Minibinder mutations against a Pyrobaculum Fis family transcriptional regulator

The site on this Fis family transcriptional regulator, from an unclassified Pyrobaculum, posed a problem of nonpolar fit. A binder had to cover aliphatic and aromatic side chains spread over strands, a helix and adjoining loops, with few charged groups to orient it. Every structure and binding outcome here was computed, and none came from an experiment.

Target sequence: MRRRGVVKFVRRVGAVLAEQVAHYFGIPVEEARRLLDELVEKGEVRAVEIAGLKFYFVDPKEAAEVILGSVKPN

Starting binder, 74 residues: MSALEIVEELEKVLKKKKGDKYDDKIELMKKIAEEHPELSSEEFVKEVAKKDPYAGFLLYLFIYLAEKKKKEQQ

Predicted structure:
Amino acid sequence: MRRRGVVKFVRRVGAVLAEQVAHYFGIPVEEARRLLDELVEKGEVRAVEIAGLKFYFVDPKEAAEVILGSVKPN
Amino acid sequence: MSALEIVEELEKVLKKKKGDKYDDKIELMKKIAEEHPELSSEEFVKEVAKKDPYAGFLLYLFIYLAEKKKKEQQ
């Protein structure tokens, strides 16, 4: 049940760190990381590690639209 | 595309959608691209991320979309 709320939060923000999930849901960071990693295993979320930070997002195109805005030509 | 060309395209997108919010990150990316014009896009993301992990992630997303759009046109 919490997994559905986590995915929705990730989509709304675009991409998150485990610490953001932990803060938003009021849970330990290790629990947030475990939940996010389980979602990655199920294919509901993707992850990339850059410079020791793991960024979680549902879809790279969707994340880019939320964070960067539209990238299509005007 | 060279690293500098990638950054210039990302700069156009961010200025159009976000104004000058990310100007400090764009300047970092340009400095690294000018210092290391030989880097592949993957290496460039890693070098940027060493200084600013979020800047590295922004580059990752932009390059991902640009490459996906290029494949769709082929």
């Amino acid at each position: 049940m919490r997994r559905r709320g986590v995915v929705k939060f990730v989509r709304r923000v675009g991409a998150v760190l485990a610490e953001q999930v932990a803060h938003y849901f009021g849970i330990p960071v290790e629990e947030a990381r475990r939940l996010l990693d389980e979602l990655v295993e199920k294919g509901e979320v993707r992850a990339v590690e850059i410079a020791g930070l793991k960024f979680y997002f549902v879809d790279p195109k969707e994340a880019a639209e939320v964070i960067l805005g539209s990238v299509k030509p005007n | 595309m060279s690293a500098l060309e990638i950054v210039e395209e990302l700069e156009k997108v961010l200025k159009k959608k976000k104004g000058d919010k990310y100007d400090d990150k764009i300047e970092l990316m340009k400095k690294i691209a000018e210092e290391h014009p030989e880097l592949s896009s993957e290496e460039f993301v890693k070098e940027v991320a060493k200084k600013d992990p979020y800047a590295g992630f922004l580059l990752y997303l932009f390059i991902y979309l640009a490459e996906k759009k290029k494949k769709e046109q082929q």

Binder helix 4 supplied most of the starting interface. Its P53, F57 and Y60 lay against the target's strands, while its L61, Y64 and L65 met the target's helix. From binder helix 1, L14 and K17 reached target L68 and G69. Each trial mutated the parent, meaning the best design up to that point, and was compared with it. Residues belong to the binder unless marked as the target's.

1. The G56E+F57M variant was predicted to bind the target less tightly than the parent. F57 had nestled among target A15, V48, I50, F55 and F57, while G56 grazed target I50. The variant could not be placed reliably. A charged glutamate beside that nonpolar patch may have been costly, though the aromatic ring was lost at the same time.

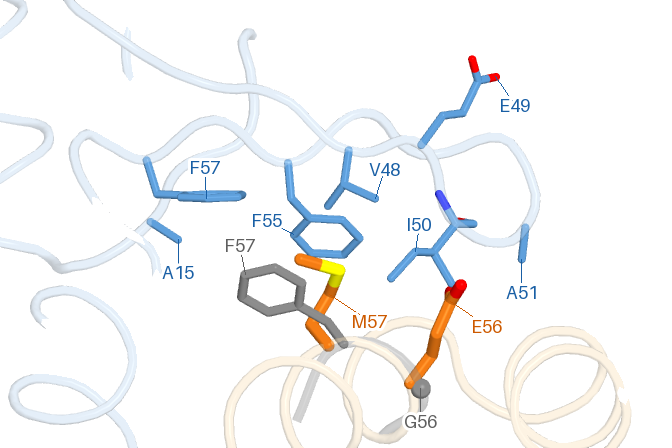
G56E+F57M laid onto the parent's pose, with old side chains gray, new ones orange, and target residues including I50, F55 and F57 blue. Only one of the repeated predictions is pictured each time, with dashes for its possible hydrogen bonds; the text counts only contacts that most of the models share.

2. In the model, K16Q+K17N+F57M looked like neither a better nor a worse binder than the parent, which was retained. M57 kept target A15 and F55 and reached target I67, giving up the ring's other partners, while Y60 picked up target F57. N17 stayed against target G69 and hydrogen-bonded to the backbone of target L68. Position 16 had no lasting contact. The gains may have offset the loss of the ring.

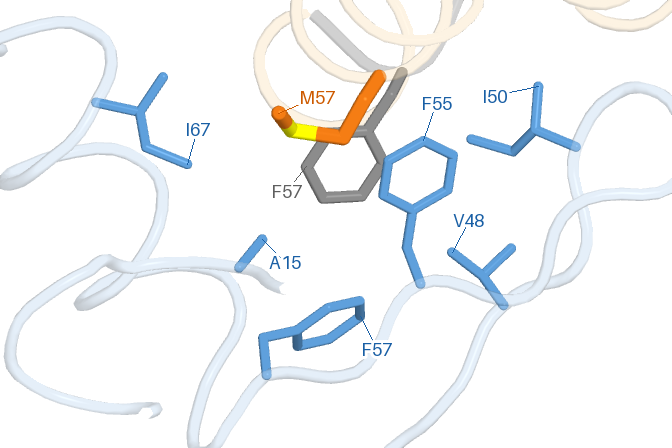
F57M among target A15, V48, I50, F55, F57 and I67.

3. Taken as a pair, K16R+F57Y appeared to disfavor binding in the prediction. K16 had no regular partner, whereas F57 sat within the nonpolar patch on the strands. No dependable pose emerged. The tyrosine hydroxyl may have lacked room or a hydrogen-bond partner there, but the mutations were not separated.

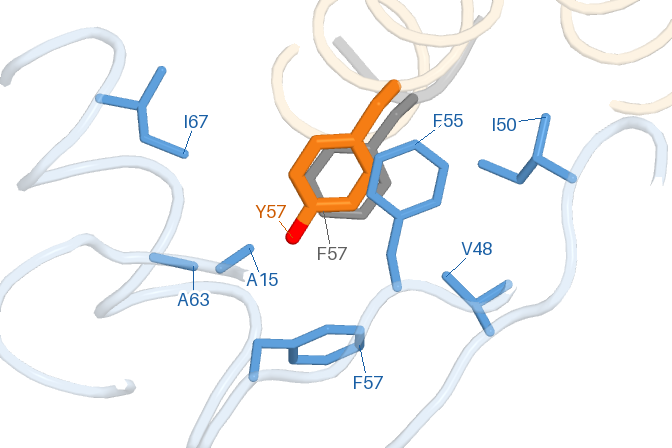
F57Y with target A15, V48, I50, F55 and F57.

4. Introducing K18W+A49L was expected to lower binding to the target. K18 had only brushed target V66, I67 and L68, and A49, on helix 3, had lightly met target I50 and A51. The variant's placement was uncertain. Both mutations added bulk, so either could have held the surfaces apart.

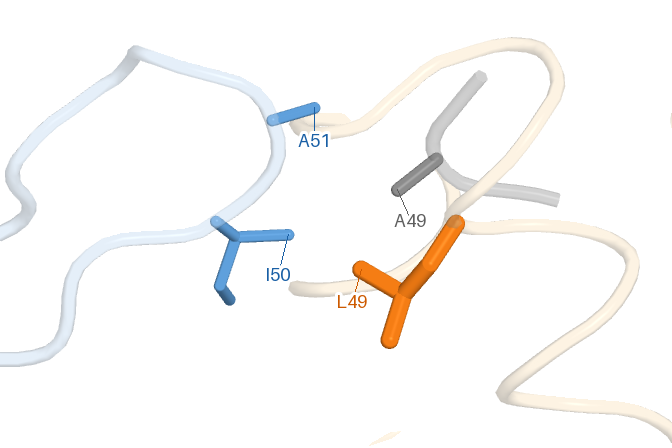
A49L beside target I50 and A51.

5. For K50R+F57W, predicted binding deteriorated relative to the parent. K50 had made marginal contact with target A51, and arginine preserved its charge. Tryptophan was the larger change, plausibly too wide for the space F57 occupied on the strands. Without a trustworthy pose, that remained an inference.

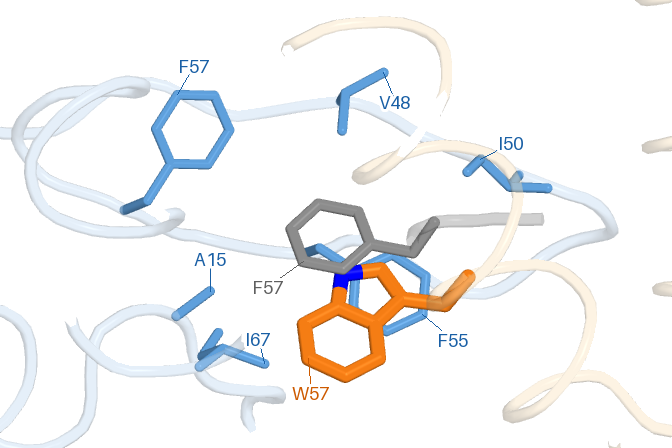
F57W with target A15, V48, I50, F55 and F57.

6. As far as modelled binding went, L14I+P53E+L61E was detrimental. L14 had rested on target L68, P53 on target L53, and L61 on target A63 and A64. The variant found no convincing pose. Two carboxylates had replaced side chains with nonpolar partners, which would offer little compensation for stripping water from a charge.

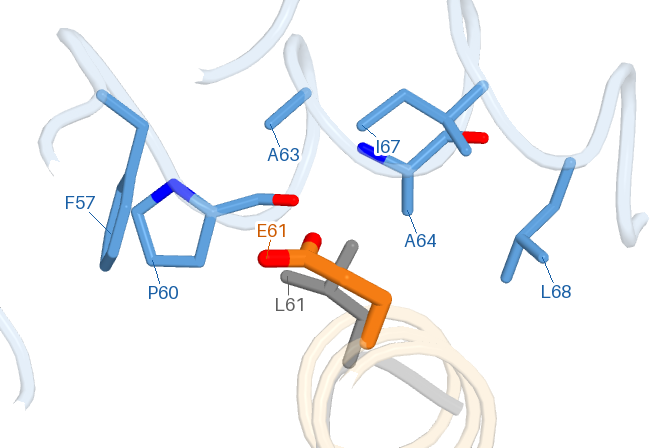
L61E laid onto the parent's pose, near target P60, A63, A64 and I67.

7. The A3S+K17A+K18H variant was predicted to bind about as tightly as the parent and was not kept. Shortening K17 gave up most of its contact with target G69. H18 hydrogen-bonded to the backbone of target I67, which lysine had only skimmed, and binder K69 gained target V71. Position 3 stayed out of the interface. Losses and gains seemed to balance.

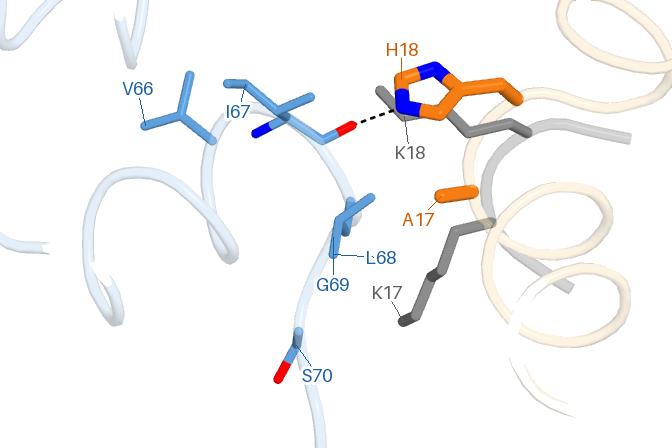
K17A+K18H alongside target V66, I67, L68, G69 and S70.

8. In the model, V13H+Y54F looked like a better binder than the parent, and both mutations were carried forward. V13 had scarcely reached target L68 and V71. H13 lay against target L68, S70 and V71 and hydrogen-bonded to the backbone of the first two. Position 54 remained peripheral, while K18 gained target L68 and A49 gained target I50. Histidine's polar ring seemed well suited to this exposed backbone, although its effect was not isolated.

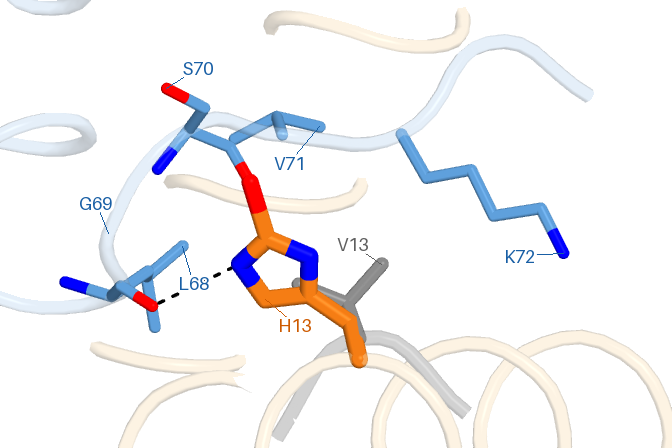
V13H beside target L68, G69, S70, V71 and K72.

9. Taken together, H13F+K18T+L65D appeared to disfavor binding in the prediction. H13 had supplied backbone hydrogen bonds that phenylalanine cannot form, K18 had leaned on target L68, and L65 had covered target K61, A64 and V71. No reliable complex was obtained. Lost hydrogen bonds, shorter reach at 18 and a charge at 65 were all possible causes.

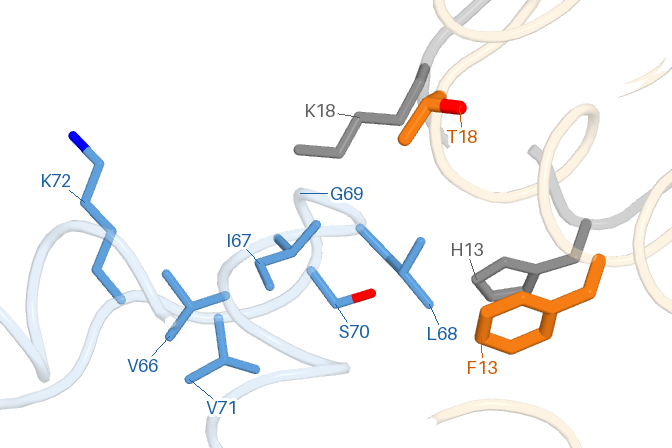
H13F+K18T along the target stretch from V66 to K72.

10. Introducing H13I+F57L was expected to lower binding. I13 retained only target V71, with no backbone hydrogen bonds, and L57 retained only target I50 and F55. L14 and K18 both left target L68, and L61 left target P60, although Y64 gained target K61. The aliphatic replacements apparently loosened the fit of both helices.

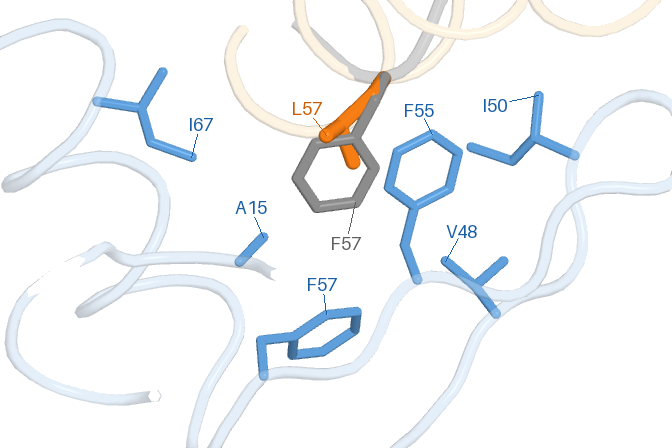
F57L with target A15, V48, I50, F55 and F57.

11. For K12Y+F54M+G56I, computed binding deteriorated relative to the parent. Positions 54 and 56, previously marginal, now engaged the strand patch, M54 at target A15 and F55 and I56 at target I50. Position 12 stayed uninvolved, and Y22 hydrogen-bonded to the backbone of target I67. However, F57 traded target V48 and I50 for target I67, and A49 lost target I50. The new neighbors may have displaced F57 from a better seat.

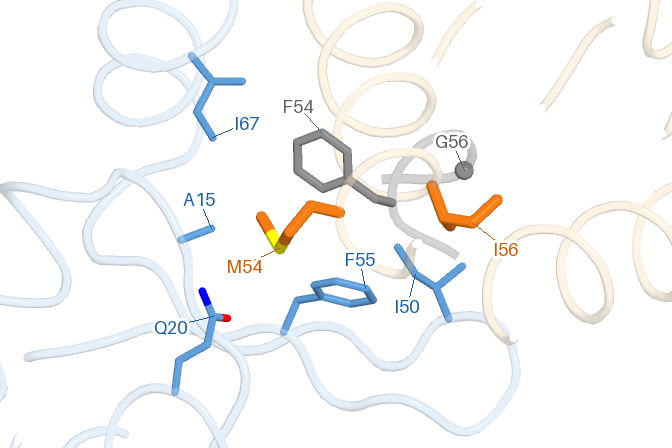
F54M+G56I near target A15, I50, F55 and I67.

12. As far as predicted binding went, K17L+K18V was detrimental. K17 had lain along target G69 and S70, whereas L17 met target L68. V18 kept the contact K18 had made with that same leucine. Concentrating nonpolar side chains there apparently did not repay the loss of reach along the loop.

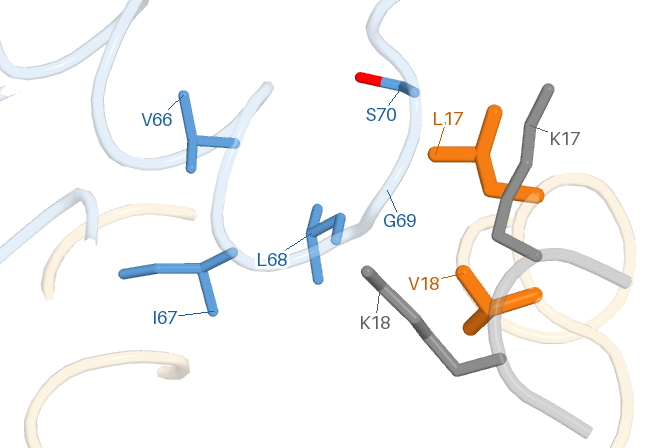
K17L+K18V beside target I67, L68, G69 and S70.

13. The E9Q+L61P variant was predicted to bind far less tightly than the parent. E9 had hardly touched target N74, but L61 had fitted against target P60, A63 and A64. The variant had no well-defined pose. Proline removed the leucine side chain and a backbone hydrogen-bond donor, probably distorting helix 4 in the middle of the interface.

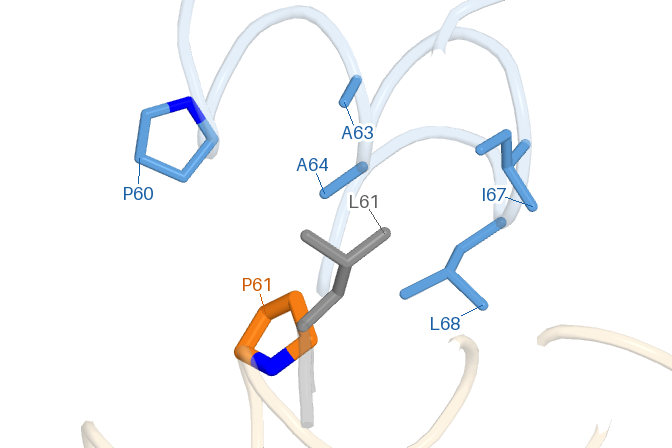
L61P laid onto the parent's pose, near target P60, A63 and A64.

14. In the model, P53A+F62W+Y64W looked like a better binder than the parent and replaced it. W64 kept target P60 and extended to target K61, which L65 released. A53 touched target L53 more lightly than proline had, and W62 kept target L68 but lost target V71. Y22 gained a hydrogen bond to the backbone of target I67. The broader ring at 64 or a small resettling of the binder could have helped, but no single mutation could be credited.

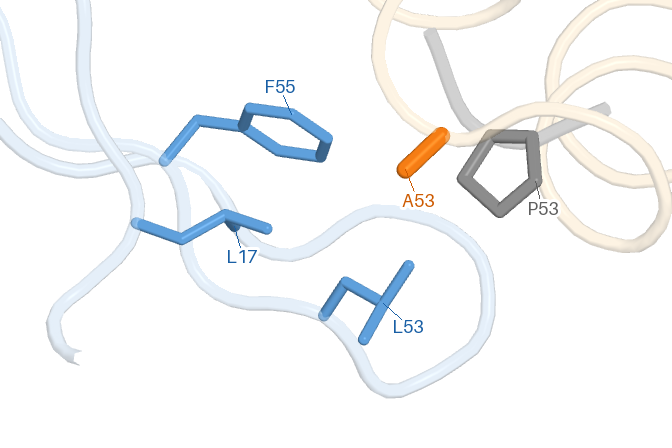
P53A with target L17, L53 and F55.

15. Taken as a pair, L61W+L65D appeared to disfavor binding strongly in the prediction. L61 had been enclosed by target P60, A63, A64 and I67, with L65 also resting on target A64. The variant could not be positioned with confidence. Tryptophan probably overfilled a shallow space, while aspartate brought charge to a nonpolar contact.

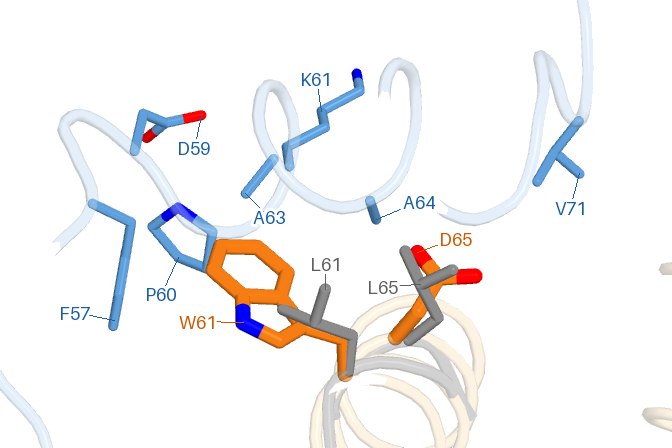
L61W+L65D laid onto the parent's pose, near target P60, K61, A63 and A64.

16. Introducing V45I+Y60A was expected to lower binding. The binder adopted a different pose, with position 45 moving from target I50 to target L53. Y60 had covered target V48 and I50, whereas A60 met target I50 and F55. The tyrosine ring may have helped set how helix 4 lay across the strands.

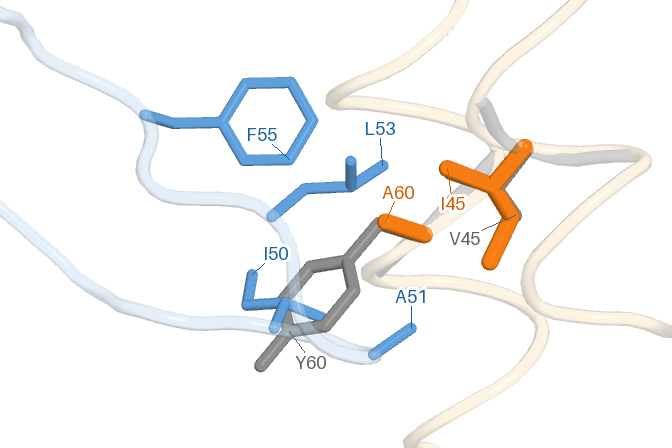
V45I+Y60A with the parent laid onto the new pose, near target I50, A51, L53 and F55.

17. For V48I+Y60A+W62F, predicted binding deteriorated relative to the parent. Binder position 48 had no stable contact in either form. A60 again met target I50 and F55, and position 62 moved from target L68 to target I67. As the pose shifted, L14, K17 and K18 gained target V66, but L14 left target L68, and H13 lost both its hydrogen bond to that residue and its contact with target V71. Movement in both Y60A variants suggested that the tyrosine held the binder in register.

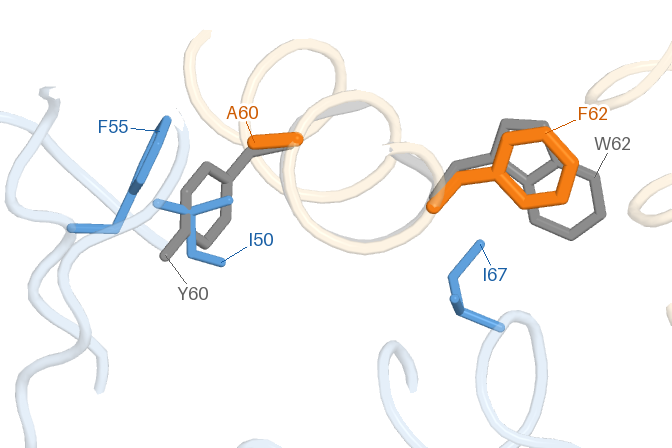
Y60A+W62F with the parent laid onto the new pose, near target I50, F55 and I67.

18. As far as computed binding went, E38G+A49G was highly beneficial, and both mutations were kept. Loop position 38 had no persistent contact before or after. A49 had pressed on target I50, whereas G49 only grazed target I50 and A51, and Y60 also lost target I50. These contacts did not explain the gain. Removing the methyl group may have eased crowding, or glycine may have relaxed the binder's loop.

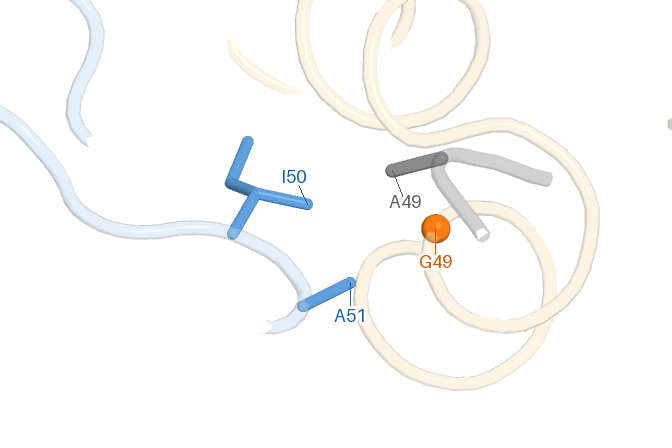
A49G beside target I50 and A51.

19. The A53W+L61Y variant was predicted to bind far less tightly than the parent. A53 had by then settled against target L53 and F55, and L61 against target P60, A63, A64 and I67. No credible pose was found. Either ring could have been too large, and crowding at 61 would agree with the tryptophan variant in trial 15.

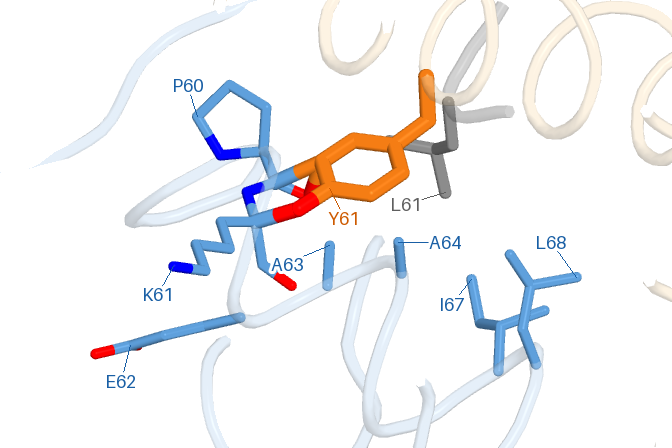
L61Y among target P60, A63, A64 and I67.

The best design came from trial 18 and carried V13H+E38G+A49G+P53A+Y54F+F62W+Y64W. It was predicted to bind far better than the starting design, with a confidently modelled interface.

Final sequence: MSALEIVEELEKHLKKKKGDKYDDKIELMKKIAEEHPGLSSEEFVKEVGKKDAFAGFLLYLWIWLAEKKKKEQQ

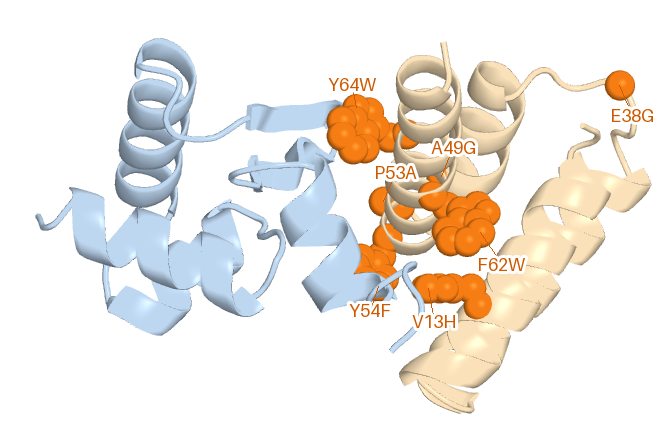
The whole final complex, with the target pale blue, the binder pale orange, and side chains that differ from the start as orange spheres.

The predictions favored a closely fitted nonpolar face on binder helix 4. F57 spanned target A15, V48, I50, F55 and F57, and only a variant with methionine there held level. L61 fitted the target's helix, and every variant that replaced it fared worse. An aromatic Y60 on target V48 seemed to steady the pose. Around these sat a small A53 on target L53 and F55, a broad W64 over target P60 and K61, and a nonpolar L65 on target A64.

At the end of the target's helix and in the following loop, the predictions favored side chains able to hydrogen-bond to backbone. In the final model, H13 bonded to target L68 and G69, K17 to target S70, K18 to target V66, and Y22 to target I67. Binder L14, L58 and W62 surrounded target L68. Glycines at binder positions 38 and 49 were favored as a pair.

Because mutations always came in groups, preferences at single positions remained inferences. The predictions favored avoiding acidic residues on the nonpolar face, proline or large rings at 61, rings larger than phenylalanine at 57, added bulk at 49 and 56, alanine at 60, and purely nonpolar replacements for H13.